Reading the interface of a nanobody designed against a TadE/TadG pilus assembly protein

The starting design was a nanobody set against strands and a neighbouring helix of a TadE/TadG family type IV pilus assembly protein from Sphingosinicellaceae. All structures and binding effects described here were computed, not measured.

Target sequence: MAKLARSRRGAVAAEFGLVMPLFISMFMGMVEYSFVYFTYGNMQAATRDVTRQLAVNTLMPGQAEAELKRRMPPWASDSVTVSVNQSAPSNPATNVITMTTDLPIAKATPIGFFTKAQTTDISSSVEMKQELPFVEVGA

Starting nanobody: QVQLVESGGGLVQAGGSLRLSCAASGIDISNYKMAWYRQDPGKQRALVARIGTVGSTYYDDSVKGRFTISRDNAKNTVHLQMNSLKPEDTAVYYCNADNRPRKEDYWGQGTQVTVSS

Computed backbone of the complex, before any changes:
Amino acid sequence: MAKLARSRRGAVAAEFGLVMPLFISMFMGMVEYSFVYFTYGNMQAATRDVTRQLAVNTLMPGQAEAELKRRMPPWASDSVTVSVNQSAPSNPATNVITMTTDLPIAKATPIGFFTKAQTTDISSSVEMKQELPFVEVGA
Amino acid sequence: QVQLVESGGGLVQAGGSLRLSCAASGIDISNYKMAWYRQDPGKQRALVARIGTVGSTYYDDSVKGRFTISRDNAKNTVHLQMNSLKPEDTAVYYCNADNRPRKEDYWGQGTQVTVSS
Repeated sequence: MAKLARSRRGAVAAEFGLVMPLFISMFMGMVEYSFVYFTYGNMQAATRDVTRQLAVNTLMPGQAEAELKRRMPPWASDSVTVSVNQSAPSNPATNVITMTTDLPIAKATPIGFFTKAQTTDISSSVEMKQELPFVEVGA
Repeated sequence: QVQLVESGGGLVQAGGSLRLSCAASGIDISNYKMAWYRQDPGKQRALVARIGTVGSTYYDDSVKGRFTISRDNAKNTVHLQMNSLKPEDTAVYYCNADNRPRKEDYWGQGTQVTVSS
């Protein structure tokens, strides 16, 4: 009875067994890279927001990392690297602030199924003109 | 001409320590994200540690708590303090300076680190 369910049922189960690993892998890849895109979107928004705070002097360059990390998803926040570059730090009237955030792709997702073996970074960079000079208030 | 020169590599017993140094010339590292990578033969370079322009650091999980990256902008050098070394840490270590908005990416020639068991 069960073995005969037979040659046809056995063939269906075997066909399902052959395609299920591919289907599961494709599904896991879609989920994993959806998290990567989500993290990337948050990172771009966070980089933009922090860069704006630097440009309007509500945040000092030394505080940029902490503020960026506060805005990141929890699986990524400890793995971001923040860089702040200034084109003319001694001349606020012409200074352009560039903030770059870097994150290993394996840390952009809580699921390291495909990305764990990858050495690629995801990166966001935002430029803004300085609107107010930096002031050390409350230091 | 931009040049990164690594030093401090060598042979050390497991559990020992090494301090790698990377001296930069031709650039001011205060404007660059600095990193250490390592490469086993036949494999891609893997990120070990990275330090941003404002002191932001990242460490690979395999070295976290054992390695410390630091930068000295006044001396134009970056360092990697490697403690509690394991045979798995044996590799060629490369210094990297990157400024992605300017599309500048510089590499050193590498220094060999060998950890004997």

Residues are numbered sequentially along each chain, without an antibody numbering scheme. The binder's CDR2, including Arg50, Thr53, Val54, Ser56 and Tyr58, lay along the target from Ser79 to Val84. From CDR1, Asn31 and Lys33 reached target Asn85 and Asp102, while Arg100 and Pro101 of CDR3 met target Ser123 and Thr98. Framework Asp61 paired with target Lys107. Each variant was compared with the template, meaning the best design up to that point.

S56K, in CDR2, was computed to be strongly unfavorable. Binder Ser56 had nestled against target Glu65, Thr81 and Val82, hydrogen-bonding to Glu65 and the backbone of Val80 and Val82. With lysine, no binding arrangement could be reliably predicted. A positive charge near Glu65 looks attractive, but the site probably needed serine's short reach and hydroxyl.

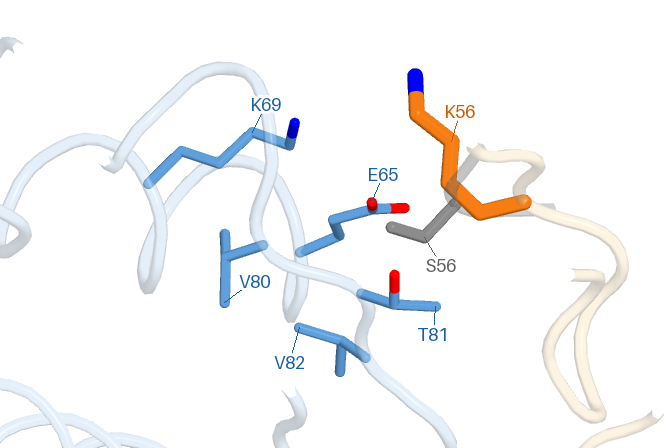
S56K with target Glu65, Lys69 and Val80 to Val82; close-ups show the old side chain in gray, the new one in orange and target residues in blue. Only one of the repeated predictions is pictured each time, with dashes for its possible hydrogen bonds; the discussion ignores those that don't recur across predictions.

With K33N, in CDR1, the modelled interface improved. The lysine's salt bridge to target Asp102 gave way to hydrogen bonds from asparagine to both Ser83 and Asp102, and binder Arg100 gained a salt bridge to target Asp121. A compact amide, able to donate and accept hydrogen bonds, seemed well suited to these polar strands. This variant became the template.

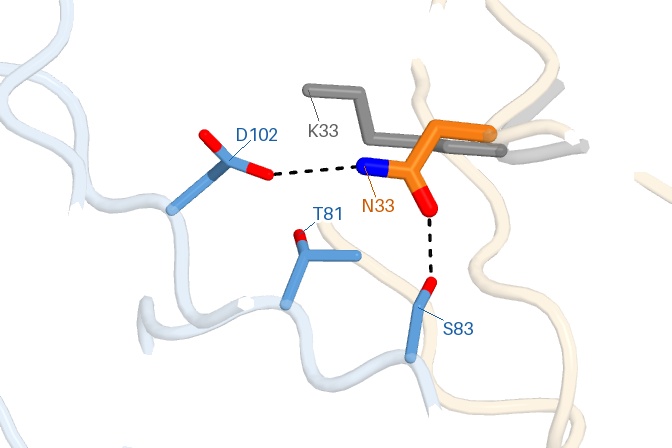
K33N with target Thr81, Ser83 and Asp102.

S56R+P101R made the modelled interface deteriorate sharply. The binder's position became uncertain, leaving no dependable counterpart to the hydrogen bonds of Ser56 or the contact of Pro101 with target Thr98. Arginine at 56 may have shared lysine's problem, but the two changes could not be separated.

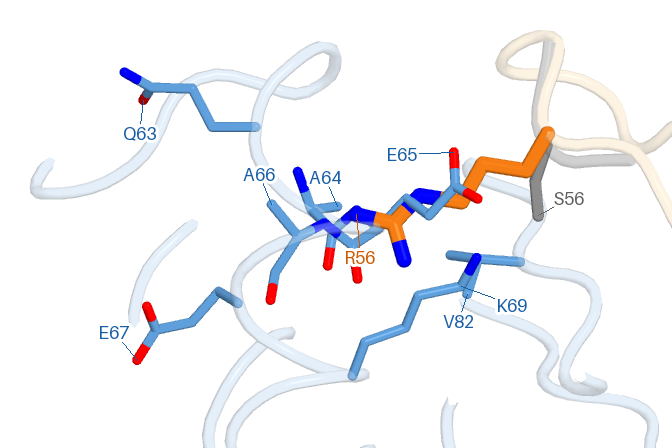
S56R, overlaid on the template's pose, with target Gln63 to Glu67, Lys69 and Val82.

The CDR2 pair T53L+S56W was computed to be highly unfavorable, and gave no trustworthy complex. Binder Thr53 had rested on target Ser83, bonding to it through its own backbone and also to the backbone of Val84. Both changes replaced a small hydroxyl side chain with a larger, hydrophobic one, so crowding or lost hydrogen bonds at either site were plausible causes.

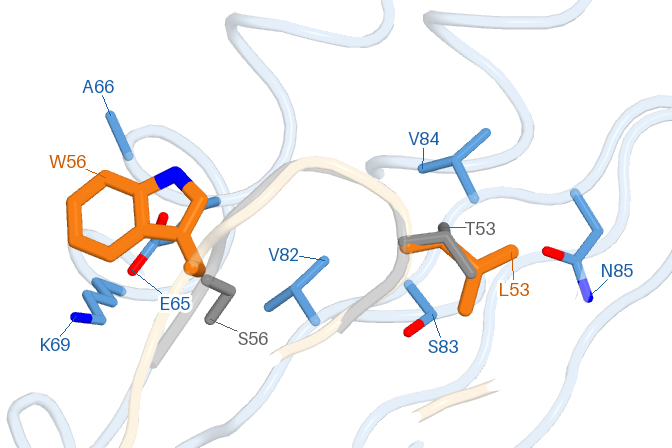
T53L+S56W, overlaid on the template's pose, with target Glu65, Lys69 and Val82 to Asn85.

D28T, in CDR1, left the modelled interface essentially unchanged. Neither side chain made lasting contact with the target, which probably explained why removing a charge mattered so little. The template kept Asp28.

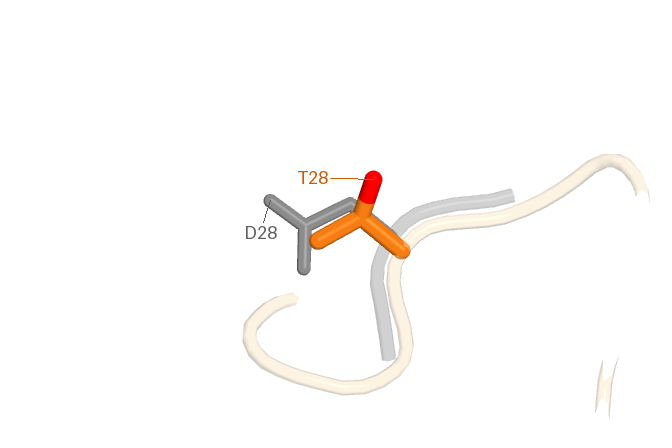
D28T, with no target residue near enough to be drawn.

N31I, also in CDR1, was computed to be favorable and was carried forward. The hydrogen bond to target Asn85 came from the binder's backbone, so it survived the change. Isoleucine additionally leaned against Asn85, and binder Thr53 gained a hydrogen bond to that residue. Even a polar target residue offers surface for packing, and the branched side chain apparently used it.

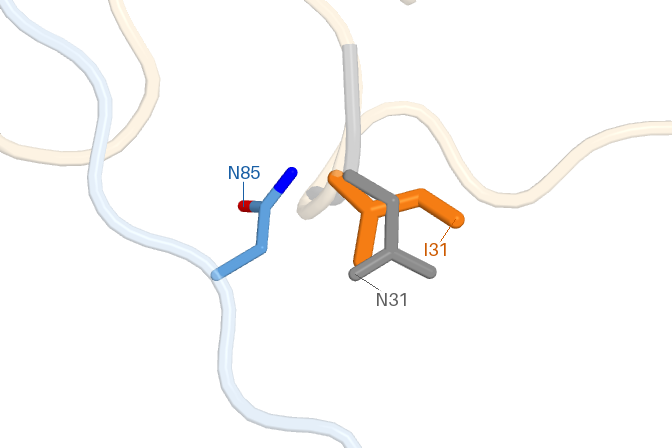
N31I with target Asn85.

Under R50T, in CDR2, the modelled interface deteriorated severely. Binder Arg50 had lain against target Thr81, hydrogen-bonded to it and formed a salt bridge with Asp121. Threonine has neither the length nor the charge for that role, which may be why no convincing complex emerged.

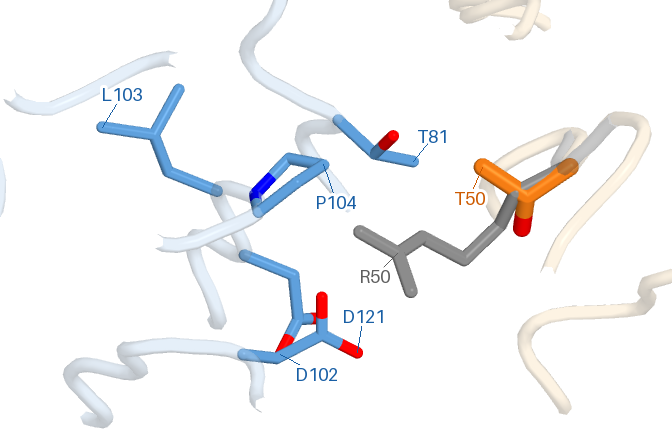
R50T, overlaid on the template's pose, with target Thr81, Asp102 to Pro104 and Asp121.

G52H+S56Y was computed to be very unfavorable, with the binder's placement unresolved. Binder Gly52 had only grazed target Thr81, Val82 and Ser83, and Ser56 had been bonded to Glu65 and Val82. Either new ring could have held CDR2 away from the strand.

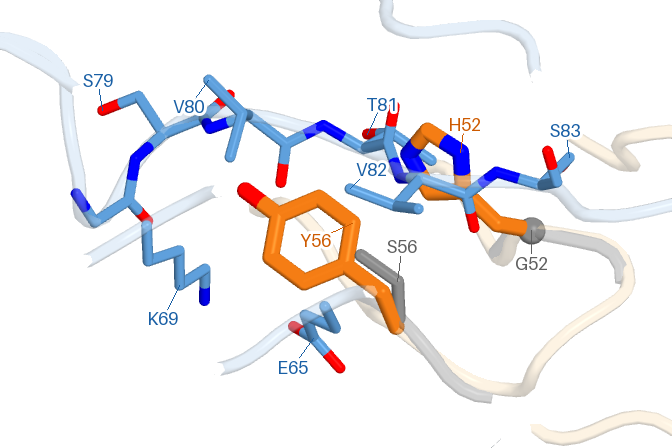
G52H+S56Y, overlaid on the template's pose, with target Glu65, Lys69 and Asp78 to Ser83.

For P101I, in CDR3, the modelled interface deteriorated. Isoleucine kept proline's contact with target Thr98 and extended to Ser125 and Glu127, while binder Arg100 settled against Thr100. These added contacts did not explain the result. Proline's restraint on the loop may have been worth more than the extra surface.

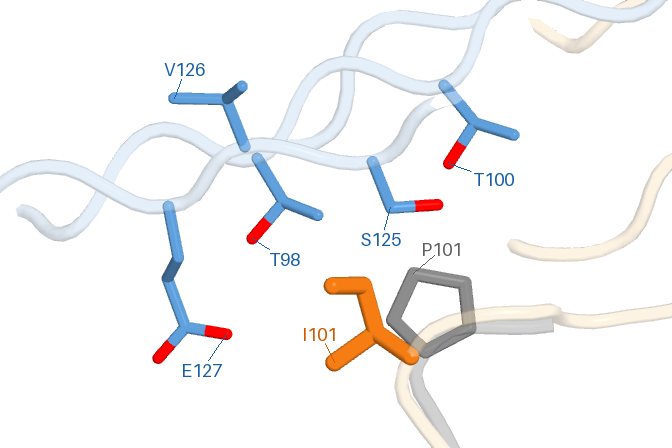
P101I with target Thr98, Thr100 and Ser125 to Glu127.

S56H alone was computed to be strongly unfavorable. Histidine can form hydrogen bonds, yet no reliable arrangement replaced the one serine had made with target Glu65 and Val82. Together with the lysine result, this suggested that polarity was not enough and that the space demanded a small residue.

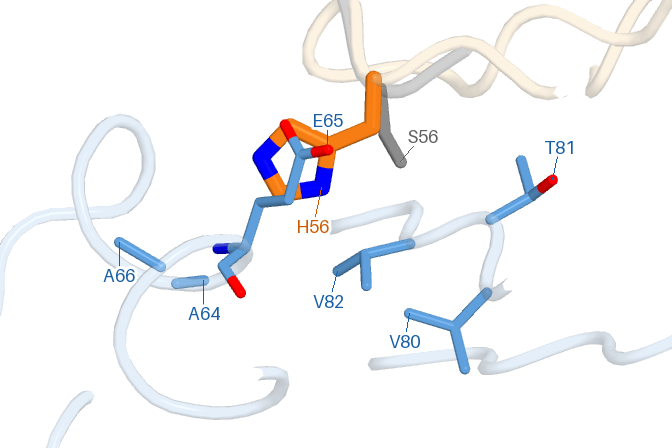
S56H, overlaid on the template's pose, with target Ala64 to Ala66 and Val80 to Val82.

G55L, in CDR2, caused the modelled interface to deteriorate greatly. The glycine had made no persistent target contact, and leucine merely brushed target Glu65, but binder Arg50 lost its hydrogen bond to Thr81. Glycine permits backbone angles that other residues resist, so the change may have distorted the loop.

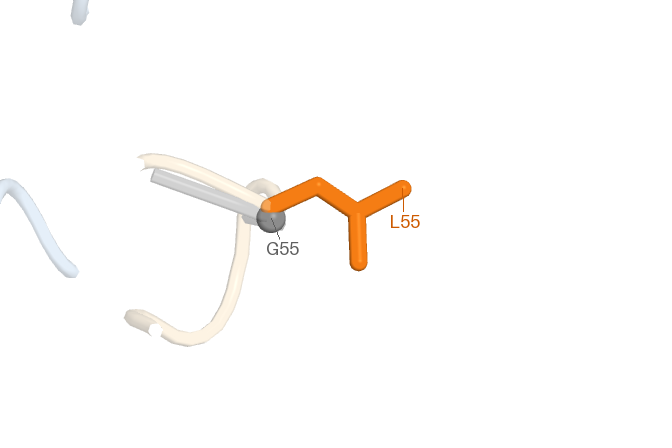
G55L, with no target residue close enough to be shown.

I51V+S56Y, both in CDR2, was computed to be markedly unfavorable and yielded no credible complex. Binder Ile51 had made only glancing contact with target Thr81. Tyrosine in place of the hydrogen-bonded Ser56 was the likelier cause, given the other results there, though I51V was never tested alone.

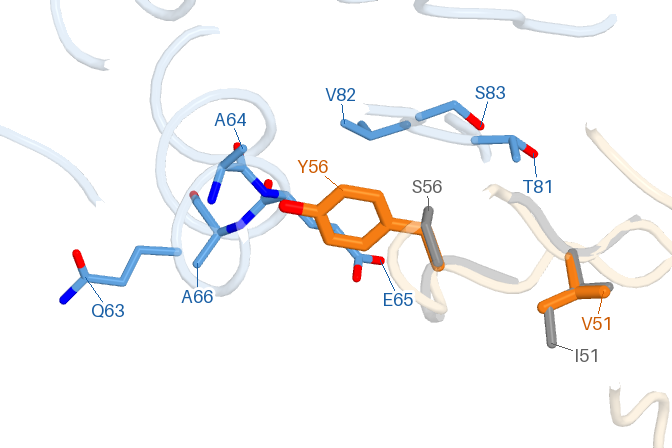
I51V+S56Y, overlaid on the template's pose, with target Gln63 to Ala66 and Thr81 to Ser83.

Next came R50K, and the modelled interface deteriorated steeply. Although lysine kept the positive charge, the binder could not be placed with any certainty. Since threonine had fared similarly, arginine's reach and flat guanidinium group were probably what allowed it to engage target Thr81 and Asp121 together.

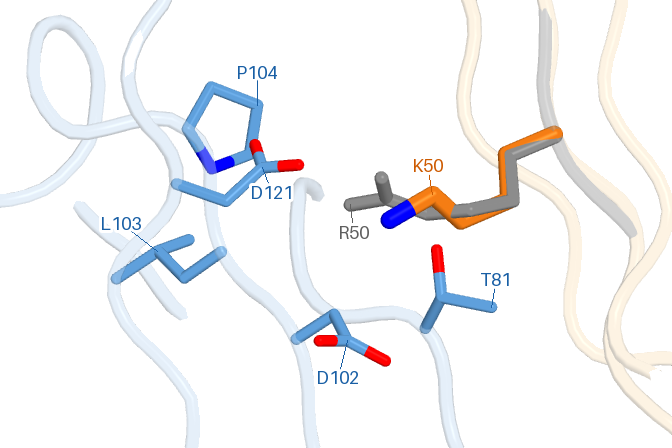
R50K, overlaid on the template's pose, with target Thr81, Asp102 to Pro104 and Asp121.

G52S was computed to be heavily unfavorable. Glycine had sat lightly against target Thr81 to Ser83, and even this small addition left the complex poorly defined. The position probably lacked room for a side chain or required glycine's backbone freedom, either of which would also fit the variant containing G52H.

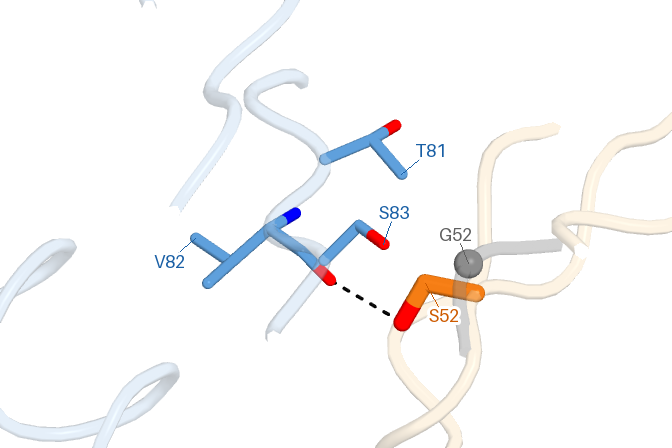
G52S with target Thr81, Val82 and Ser83.

With V54I+D98N the modelled interface improved, and both changes were kept. In the template, CDR2 Val54 had contacted target Val84, whereas the longer isoleucine spanned both Val82 and Val84. Position 98 in CDR3 had no stable target contact before or after, and binder Arg100 gained contact with target Thr100. Better hydrophobic packing was a plausible reason, but D98N removed a charge and might have influenced CDR3, so neither change could be credited alone.

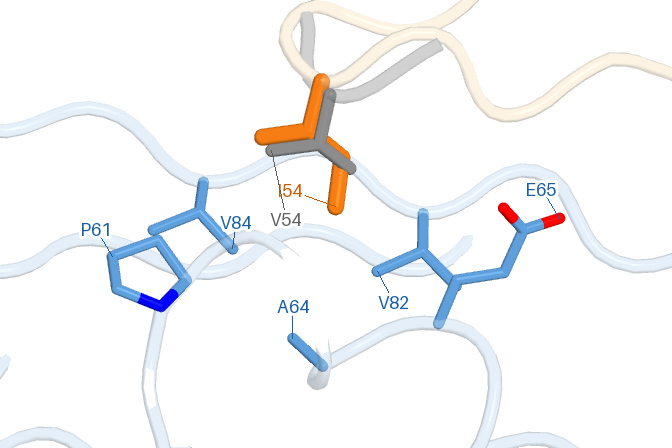
V54I with target Pro61, Ala64, Glu65, Val82 and Val84.

That variant, K33N+N31I+V54I+D98N relative to the start, was the best overall. Its interface was predicted with confidence and computed to be far more favorable than the original.

Final nanobody: QVQLVESGGGLVQAGGSLRLSCAASGIDISIYNMAWYRQDPGKQRALVARIGTIGSTYYDDSVKGRFTISRDNAKNTVHLQMNSLKPEDTAVYYCNANNRPRKEDYWGQGTQVTVSS

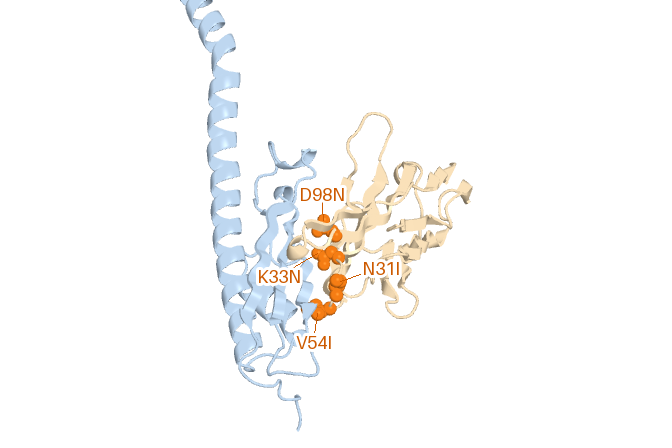
The final complex, with the target in pale blue, the binder in pale orange and side chains that differ from the start as orange spheres.

For this target, the predictions favored a CDR2 fitted closely along the strand from Thr81 to Asn85. That meant binder Arg50 linking target Thr81 and Asp121, a small Ser56 bonding to target Glu65 and the Val82 backbone, and glycines at 52 and 55. Binder Thr53 supplied further hydrogen bonds, and a branched hydrophobic residue at 54 covered the target's valines.

Around that core, they favored a short amide at binder position 33 for target Ser83 and Asp102, isoleucine at 31 against target Asn85, and proline at 101. Binder Arg100, which ended up paired with target Asp102 and Asp121, also contributed contacts, as did Tyr58 and Asp61, but none of these was varied. The predictions argued against bulk at 56, side chains at the two CDR2 glycines, and replacing Arg50, even with another positive residue.